A tryptophan on a helix of SulA, a cell division inhibitor from Simiduia, sits at the center of this site, with a second tryptophan one turn away and acidic side chains on either side. The binder is a nanobody, numbered sequentially rather than by an antibody scheme. All structures and binding changes here are computed predictions, not observations.

Target: MNIAAHTHNQPLARKAPAVERCRSTRLTELVVPNAEQHTLLLPMLQYLSNQHKDRWVTIISDKAVSQRWLKEQGVNVNTIRVIQAQHVNDALWMTWEAVANGTSHTVIAELGVQTQTVIRELEQAADEGDCRVVLVRSR

Starting nanobody: QVQLVESGGGLVQAGGSLRLSCAASGFISSIRMAAWYRQAPGKEREWVAAIRFSSGTTKYADSVKGRFTISRDNAKNTVYLQMNSLKPEDTAVYYCYVLADNSYWGQGTQVTVSA

Predicted starting complex, target first:
């Protein structure tokens, strides 16, 4: 499975010059098997944790995420922060805040299935914060 | 236990205005964001508006954009919803949501818009 394979990168600018920013290129949705989400994301975390050491990779999940286990797997945990939400609704608003505030270059969030309206709002927030958003869910 | 208390609901004719307020019964430190939701009889609760407390950035559901305005008063830890050009379709119980270290929900205030 290619973790970064579902990136929408077709700019509207070729047909409609009024659209100078393709906001869909900042948000990727990954659908991964339930019990293996963190393991399947590991190569992505290894890569991202070493890309831009001046801003965070932020992981937002309603599940516990072991930073010790990530370190044992070769992730640079000094550039990773984990925010555990008690409820998926709280995770949504935490993601909105983290994406928009400019402190993260990438936010990885487990939000479940979300409406197109929510996806659009997160894309707008991602453009504001110059951030990439990876939404992870299971099938 | 801290509770959110909504006020300002009531009965209004279509085209009218109402201003809802949401305040905590006790102290909530470091509010990150707040939102308003609503639920009409027989329907699921739906999001209406949200505001980030640090920046004041706002977002709105399409059904209320241009008519409703969410705002906050950081000194009073109070959230407001100004509702203008009200329609019968806006009739619902309105709930306040606040996210800080914990999440909080209000008990709701009824808004009824008559034709």
């Amino acid at each position: 499975m290619n973790i970064a394979a579902h990136t929408h990168n077709q700019p509207l600018a070729r047909k409609a010059p009024a659209v100078e920013r393709c906001r869909s290129t900042r948000l990727t949705e990954l659908v991964v098997p339930n019990a293996e989400q963190h393991t399947l994301l590991l190569p992505m975390l290894q890569y991202l944790s070493n890309q831009h050491k001046d801003r965070w990779v932020t992981i937002i999940s309603d599940k516990a995420v072991s930073q010790r286990w990530l370190k044992e797997q070769g992730v640079n945990v000094n550039t990773i922060r984990v925010i555990q939400a008690q409820h998926v609704n709280d995770a949504l608003w935490m993601t909105w805040e983290a994406v928009a505030n400019g402190t993260s270059h990438t936010v990885i969030a487990e939000l479940g299935v979300q409406t197109q309206t929510v996806i659009r709002e997160l894309e707008q927030a991602a453009d504001e914060g110059d951030c990439r958003v990876v939404l992870v869910r299971s099938r | 236990q801290v509770q959110l208390v909504e006020s300002g609901g009531g009965l209004v004719q279509a085209g009218g205005s109402l201003r809802l307020s949401c305040a905590a019964s006790g102290f909530i430190s470091s509010i990150r964001m707040a939102a308003w939701y609503r639920q009409a009889p027989g329907k699921e609760r739906e999001w209406v508006a949200a505001i980030r407390f640090s920046s004041g950035t706002t977002k709105y559901a399409d059904s209320v954009k241009g008519r409703f305005t969410i705002s906050r008063d950081n000194a009073k830890n109070t959230v407001y919803l100004q509702m203008n050009s009200l329609k019968p379709e806006d009739t619902a119980v309105y709930y306040c949501y606040v996210l800080a270290d914990n999440s909080y929900w209000g008990q709701g205030t009824q808004v009824t818009v008559s034709a």

The first round puts isoleucine in place of the binder's Met33, a CDR1 residue resting on those tryptophans, SulA's Trp93 and Trp96. The predicted affinity improves over the starting design, and Ile33 is carried forward. It touches both rings too, and its stiffer, branched side chain may fit them more snugly. The salt bridge to SulA's Glu97 also passes from the binder's Arg52 to Arg32.

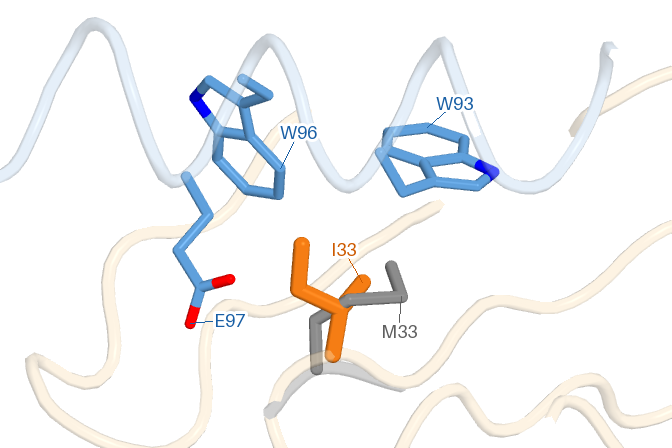
Isoleucine (orange) in place of Met33 (gray), with target residues Trp93, Trp96 and Glu97 (blue). Throughout, dashed lines are the polar contacts of just the one model drawn; some don't hold up in repeat predictions, and the text doesn't count them.

Next come valine in place of Arg52, arginine in place of Lys59 and valine in place of Ser103. In CDR2, Arg52 leans on SulA's Trp96, while Lys59 touches Trp96, pairs with Glu121 and hydrogen-bonds to Gln124. Ser103, in CDR3, hydrogen-bonds to SulA's Asp90. Following these substitutions, the binder is expected to bind far less tightly. Val52 and Arg59 keep the packing, but the polar bonds from positions 59 and 103 vanish, a plausible cost that cannot be assigned to one change.

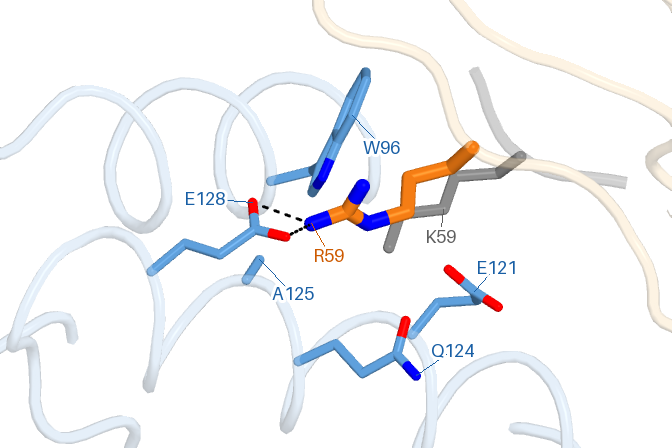
Arginine in place of Lys59, with target Trp96, Glu121 and Gln124.

Another round combines methionine in place of Ile33, on the tryptophan pair, with aspartate in place of Asn102, which grazes SulA's Gln86, and glutamine in place of Ser103, the partner of Asp90. Modelled binding deteriorates sharply, and no reliable pose emerges. Methionine was tolerated at the start, so suspicion falls on the CDR3 changes or the combination.

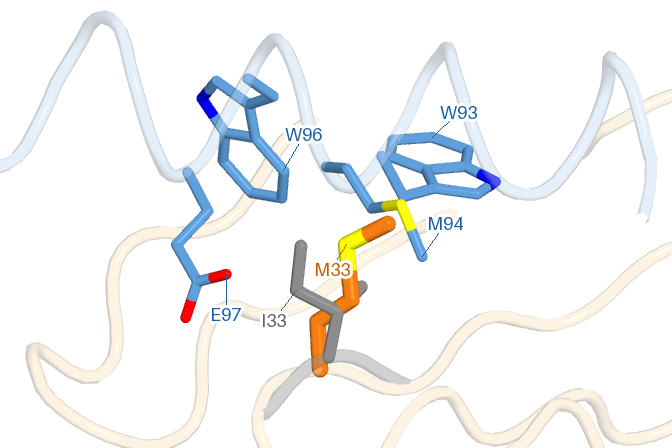
Methionine in place of Ile33, overlaid on the earlier pose with target Trp93 and Trp96.

Tyrosine in place of Arg32, valine in place of Ile33 and asparagine in place of Leu99 are evaluated together. The old residues respectively pair with SulA's Glu97, cover its tryptophans, and lie against Asp90 and Met94. The computed call is strongly unfavorable, with no dependable placement. Losing a charge and nonpolar surface at once could explain it.

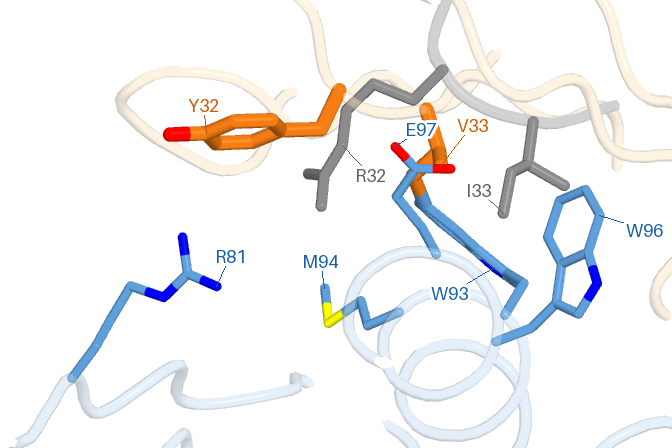
Valine in place of Ile33 and tyrosine in place of Arg32, with target Trp93, Trp96 and Glu97.

Valine in place of Leu99 changes only that CDR3 contact with SulA's Asp90 and Met94. The predicted affinity shows a steep decline from the best design so far, and the pose is uncertain. Valine is also nonpolar, so leucine's longer reach toward Met94 probably matters.

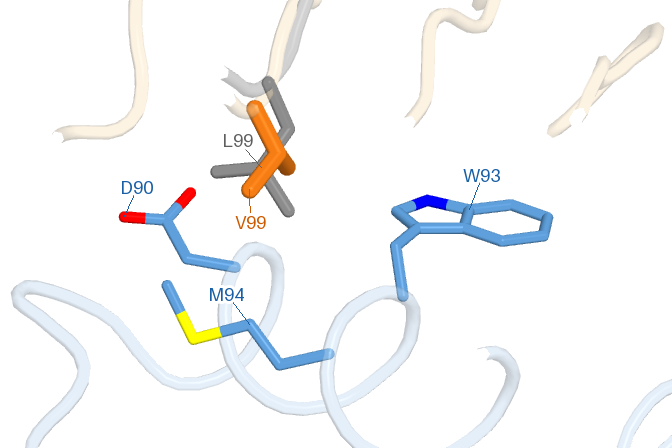
Valine in place of Leu99, with target Asp90, Trp93 and Met94.

With tyrosine in place of Ile33, an aromatic ring takes the spot against SulA's Trp93 and Trp96. This binder is expected to hold the target much more weakly. It has no convincing pose, suggesting that a space that accepts methionine or isoleucine is too tight for a ring.

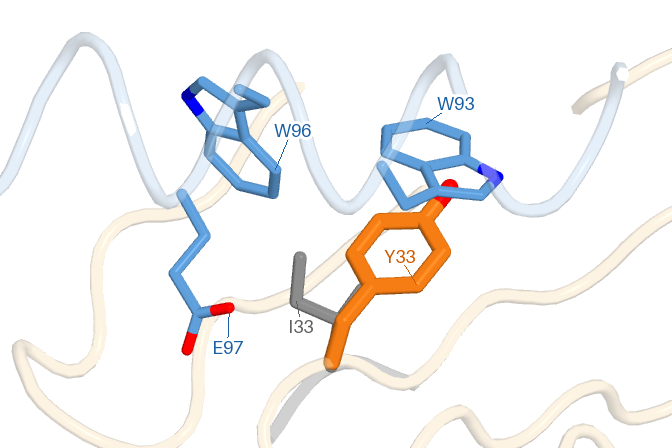
Tyrosine in place of Ile33, overlaid on the earlier pose with target Trp93 and Trp96.

Aspartate in place of Asn102 now appears alone, at the light contact with SulA's Gln86. Modelled binding improves, and Asp102 is kept. It still only brushes Gln86, and the binder's Lys65 moves near the like-charged Arg120 of SulA, so the contacts do not explain the gain. The result does make glutamine at 103 the likelier problem in the third round.

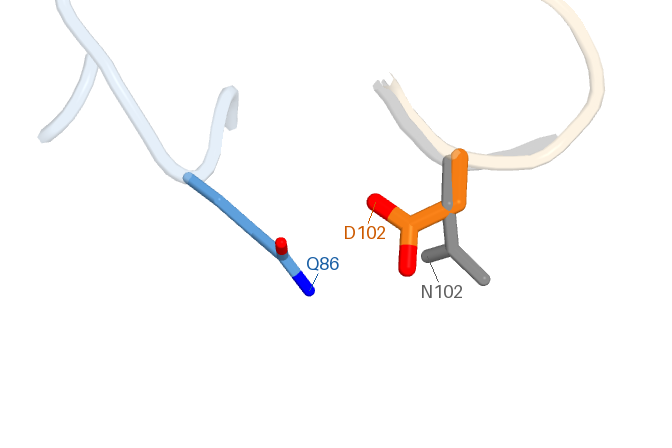
Aspartate in place of Asn102, with target Gln86.

Leucine in place of Ala50 is evaluated in CDR2, where alanine's methyl group meets SulA's Trp93 and Trp96. The prediction is strongly unfavorable, and the complex cannot be placed with confidence. The rings probably sit too close to the binder's backbone to admit a larger side chain.

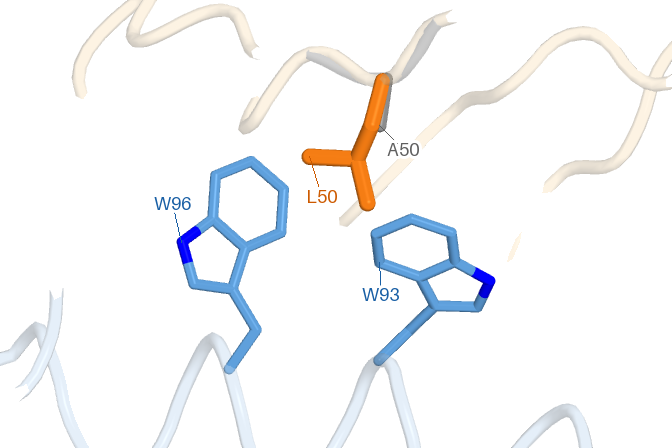
Leucine in place of Ala50, overlaid on the earlier pose with target Trp93 and Trp96.

Serine in place of Lys59 shortens the residue that touches SulA's Trp96 and bonds with Glu121 and Gln124. The predicted affinity shows a large improvement, and Ser59 joins the best design so far. Serine touches Trp96 and hydrogen-bonds to Glu121, giving up the salt bridge and the Gln124 bond. The binder's Arg52 gains packing on SulA's Glu97 and Ala100, and Leu99 on Asp90. A short side chain may let the surfaces settle closer than lysine or arginine allows.

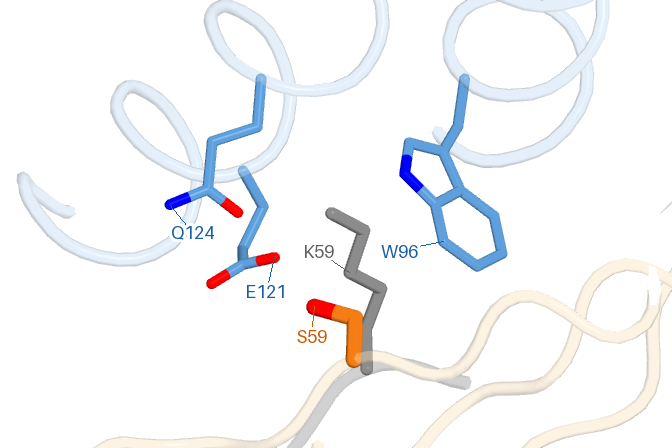
Serine in place of Lys59, with target Trp96, Glu121 and Gln124.

The following round puts glutamine in place of Arg52, which by now lies along SulA's Trp96, Glu97 and Ala100 and pairs with Glu128. The binder is expected to bind far less tightly, and no trustworthy pose is found. Shorter and uncharged, glutamine presumably cannot both cover that surface and engage Glu128.

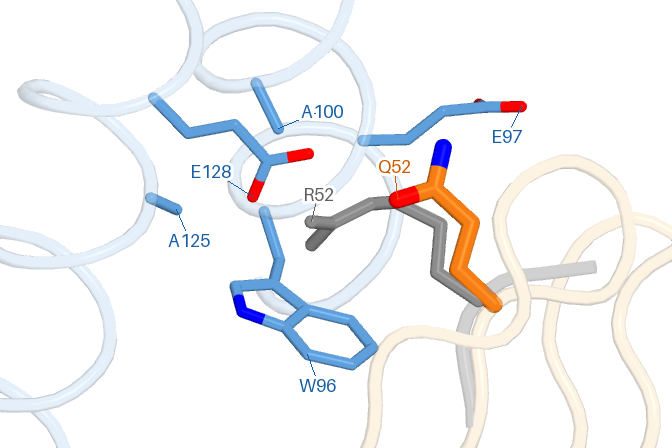
Glutamine in place of Arg52, overlaid on the earlier pose with target Trp96, Glu97, Ala100 and Glu128.

Phenylalanine in place of Tyr97 removes the hydroxyl from a CDR3 residue that hydrogen-bonds to SulA's Asp90 and packs against Trp93. Computed binding deteriorates greatly. The ring stays on Trp93, but the hydrogen bond is gone, and the binder's Arg52 leaves SulA's Ala100. The hydroxyl likely anchors this edge by satisfying Asp90's carboxylate.

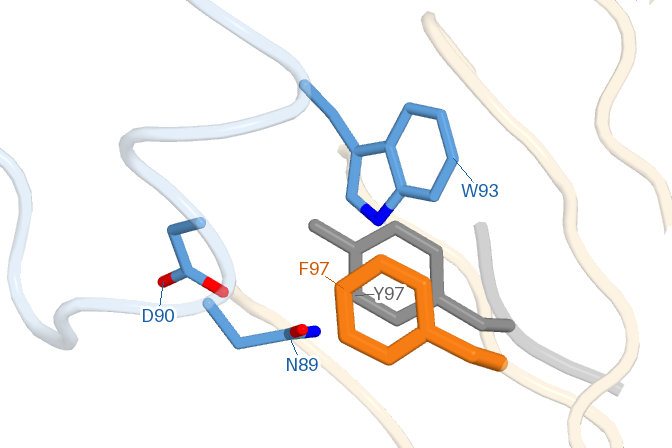
Phenylalanine in place of Tyr97, with target Asp90 and Trp93.

Tyrosine in place of Arg32, tryptophan in place of Ile51 and lysine in place of Arg52 are evaluated as a set. The arginines pair with SulA's Glu97 and Glu128 respectively, while Ile51 hardly reaches Trp96. The modelled verdict is strongly unfavorable, with the pose unresolved. Disturbed salt bridges or tryptophan's bulk within CDR2 could each be responsible.

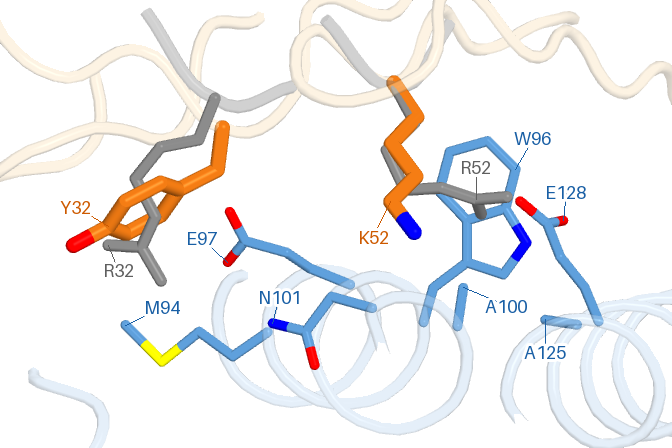
Lysine in place of Arg52 and tyrosine in place of Arg32, overlaid on the earlier pose with target Trp96, Glu97 and Glu128.

Then come threonine in place of Ile28, valine in place of Ala35 and serine in place of Thr57. In CDR1, Ile28 has no lasting target contact and Ala35 touches SulA's Trp93, while Thr57 in CDR2 skims Trp96 and Glu128. The predicted affinity improves over the best design so far, and all three are kept. Their contacts stay much the same. The binder's Tyr37 loses a hydrogen bond to SulA's Asn89 and packing on Trp93, while Leu99 leaves SulA's Asp90 and Asp102 approaches that like charge. Valine may fill space beside Trp93, but no substitution can be credited alone.

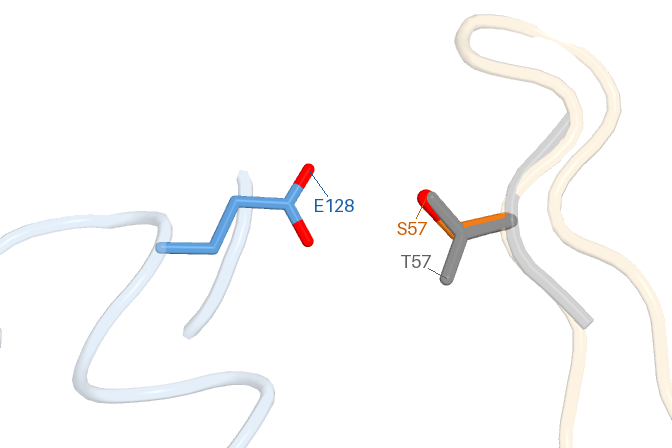
Serine in place of Thr57, with target Glu128.

Aspartate in place of Ser103 alters a hydrogen-bond partner of SulA's Asp90. Following this substitution, binding is expected to be far weaker, and the model settles on no clear pose. Trading a donor for a carboxylate probably repels Asp90, especially with the binder's Asp102 already close.

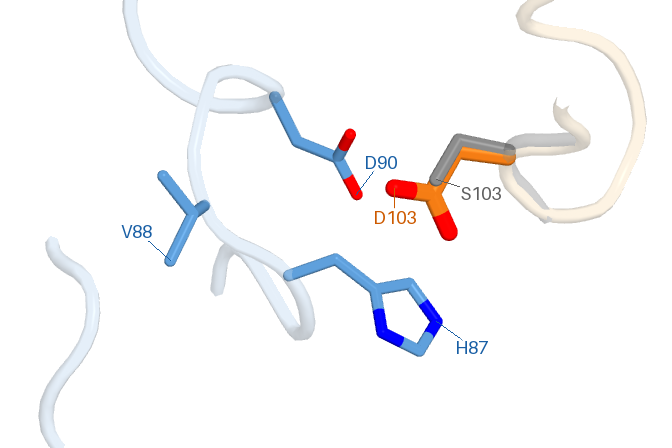
Aspartate in place of Ser103, overlaid on the earlier pose with target His87 and Asp90.

A further round puts lysine in place of Arg32, serine in place of Ala50 and asparagine in place of Ser103, residues that meet SulA's Glu97, tryptophan pair and Asp90 respectively. Predicted binding deteriorates sharply, leaving no credible pose. The changes look conservative, but these contacts may depend on exact shape and polarity, and their effects cannot be separated.

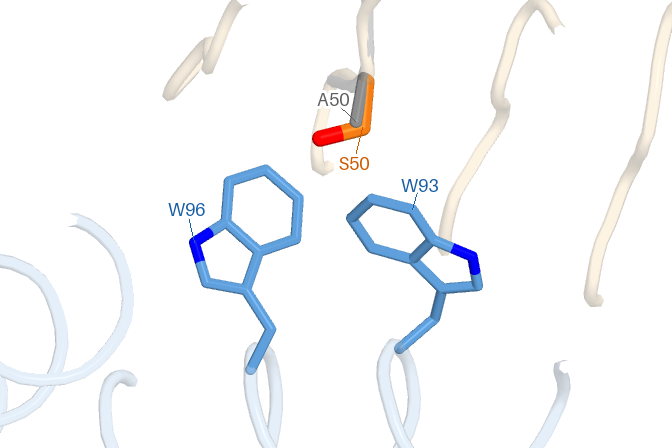
Serine in place of Ala50, overlaid on the earlier pose with target Trp93 and Trp96.

The best design overall carries Thr28, Ile33, Val35, Ser57, Ser59 and Asp102. It has a confidently modelled interface and is predicted to bind far better than the starting nanobody.

Final nanobody: QVQLVESGGGLVQAGGSLRLSCAASGFTSSIRIAVWYRQAPGKEREWVAAIRFSSGSTSYADSVKGRFTISRDNAKNTVYLQMNSLKPEDTAVYYCYVLADDSYWGQGTQVTVSA

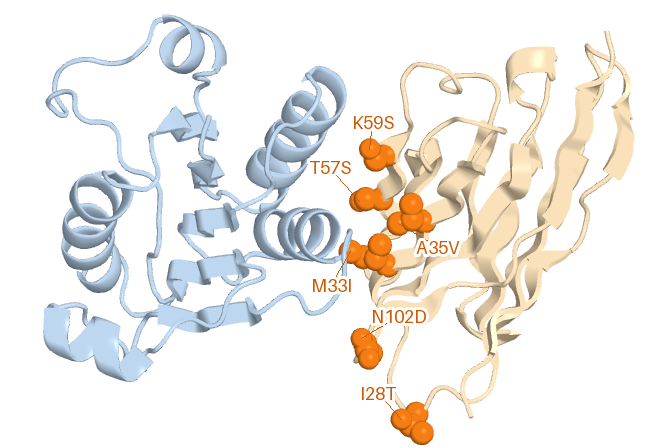
The final complex, with the target pale blue, the binder pale orange and side chains that differ from the start as orange spheres.

The predictions favor a close-fitting nonpolar surface over SulA's Trp93 and Trp96, built from the binder's Ile33, Val35, framework Trp47 and a small Ala50, with Leu99 reaching SulA's Met94. Around that core, the target's acidic residues call for matched partners: the hydroxyls of Tyr97 and Ser103 for Asp90, Arg32 for Glu97, Arg52 for Glu128, and a short Ser59 for Glu121. At the rim, the final model pairs the binder's Asp62 with SulA's Arg120 and Asp102 with His87. The predictions argue against extra bulk at binder positions 33 and 50, a shorter side chain at 99, glutamine at 52, loss of the hydroxyl at 97 and a negative charge at 103.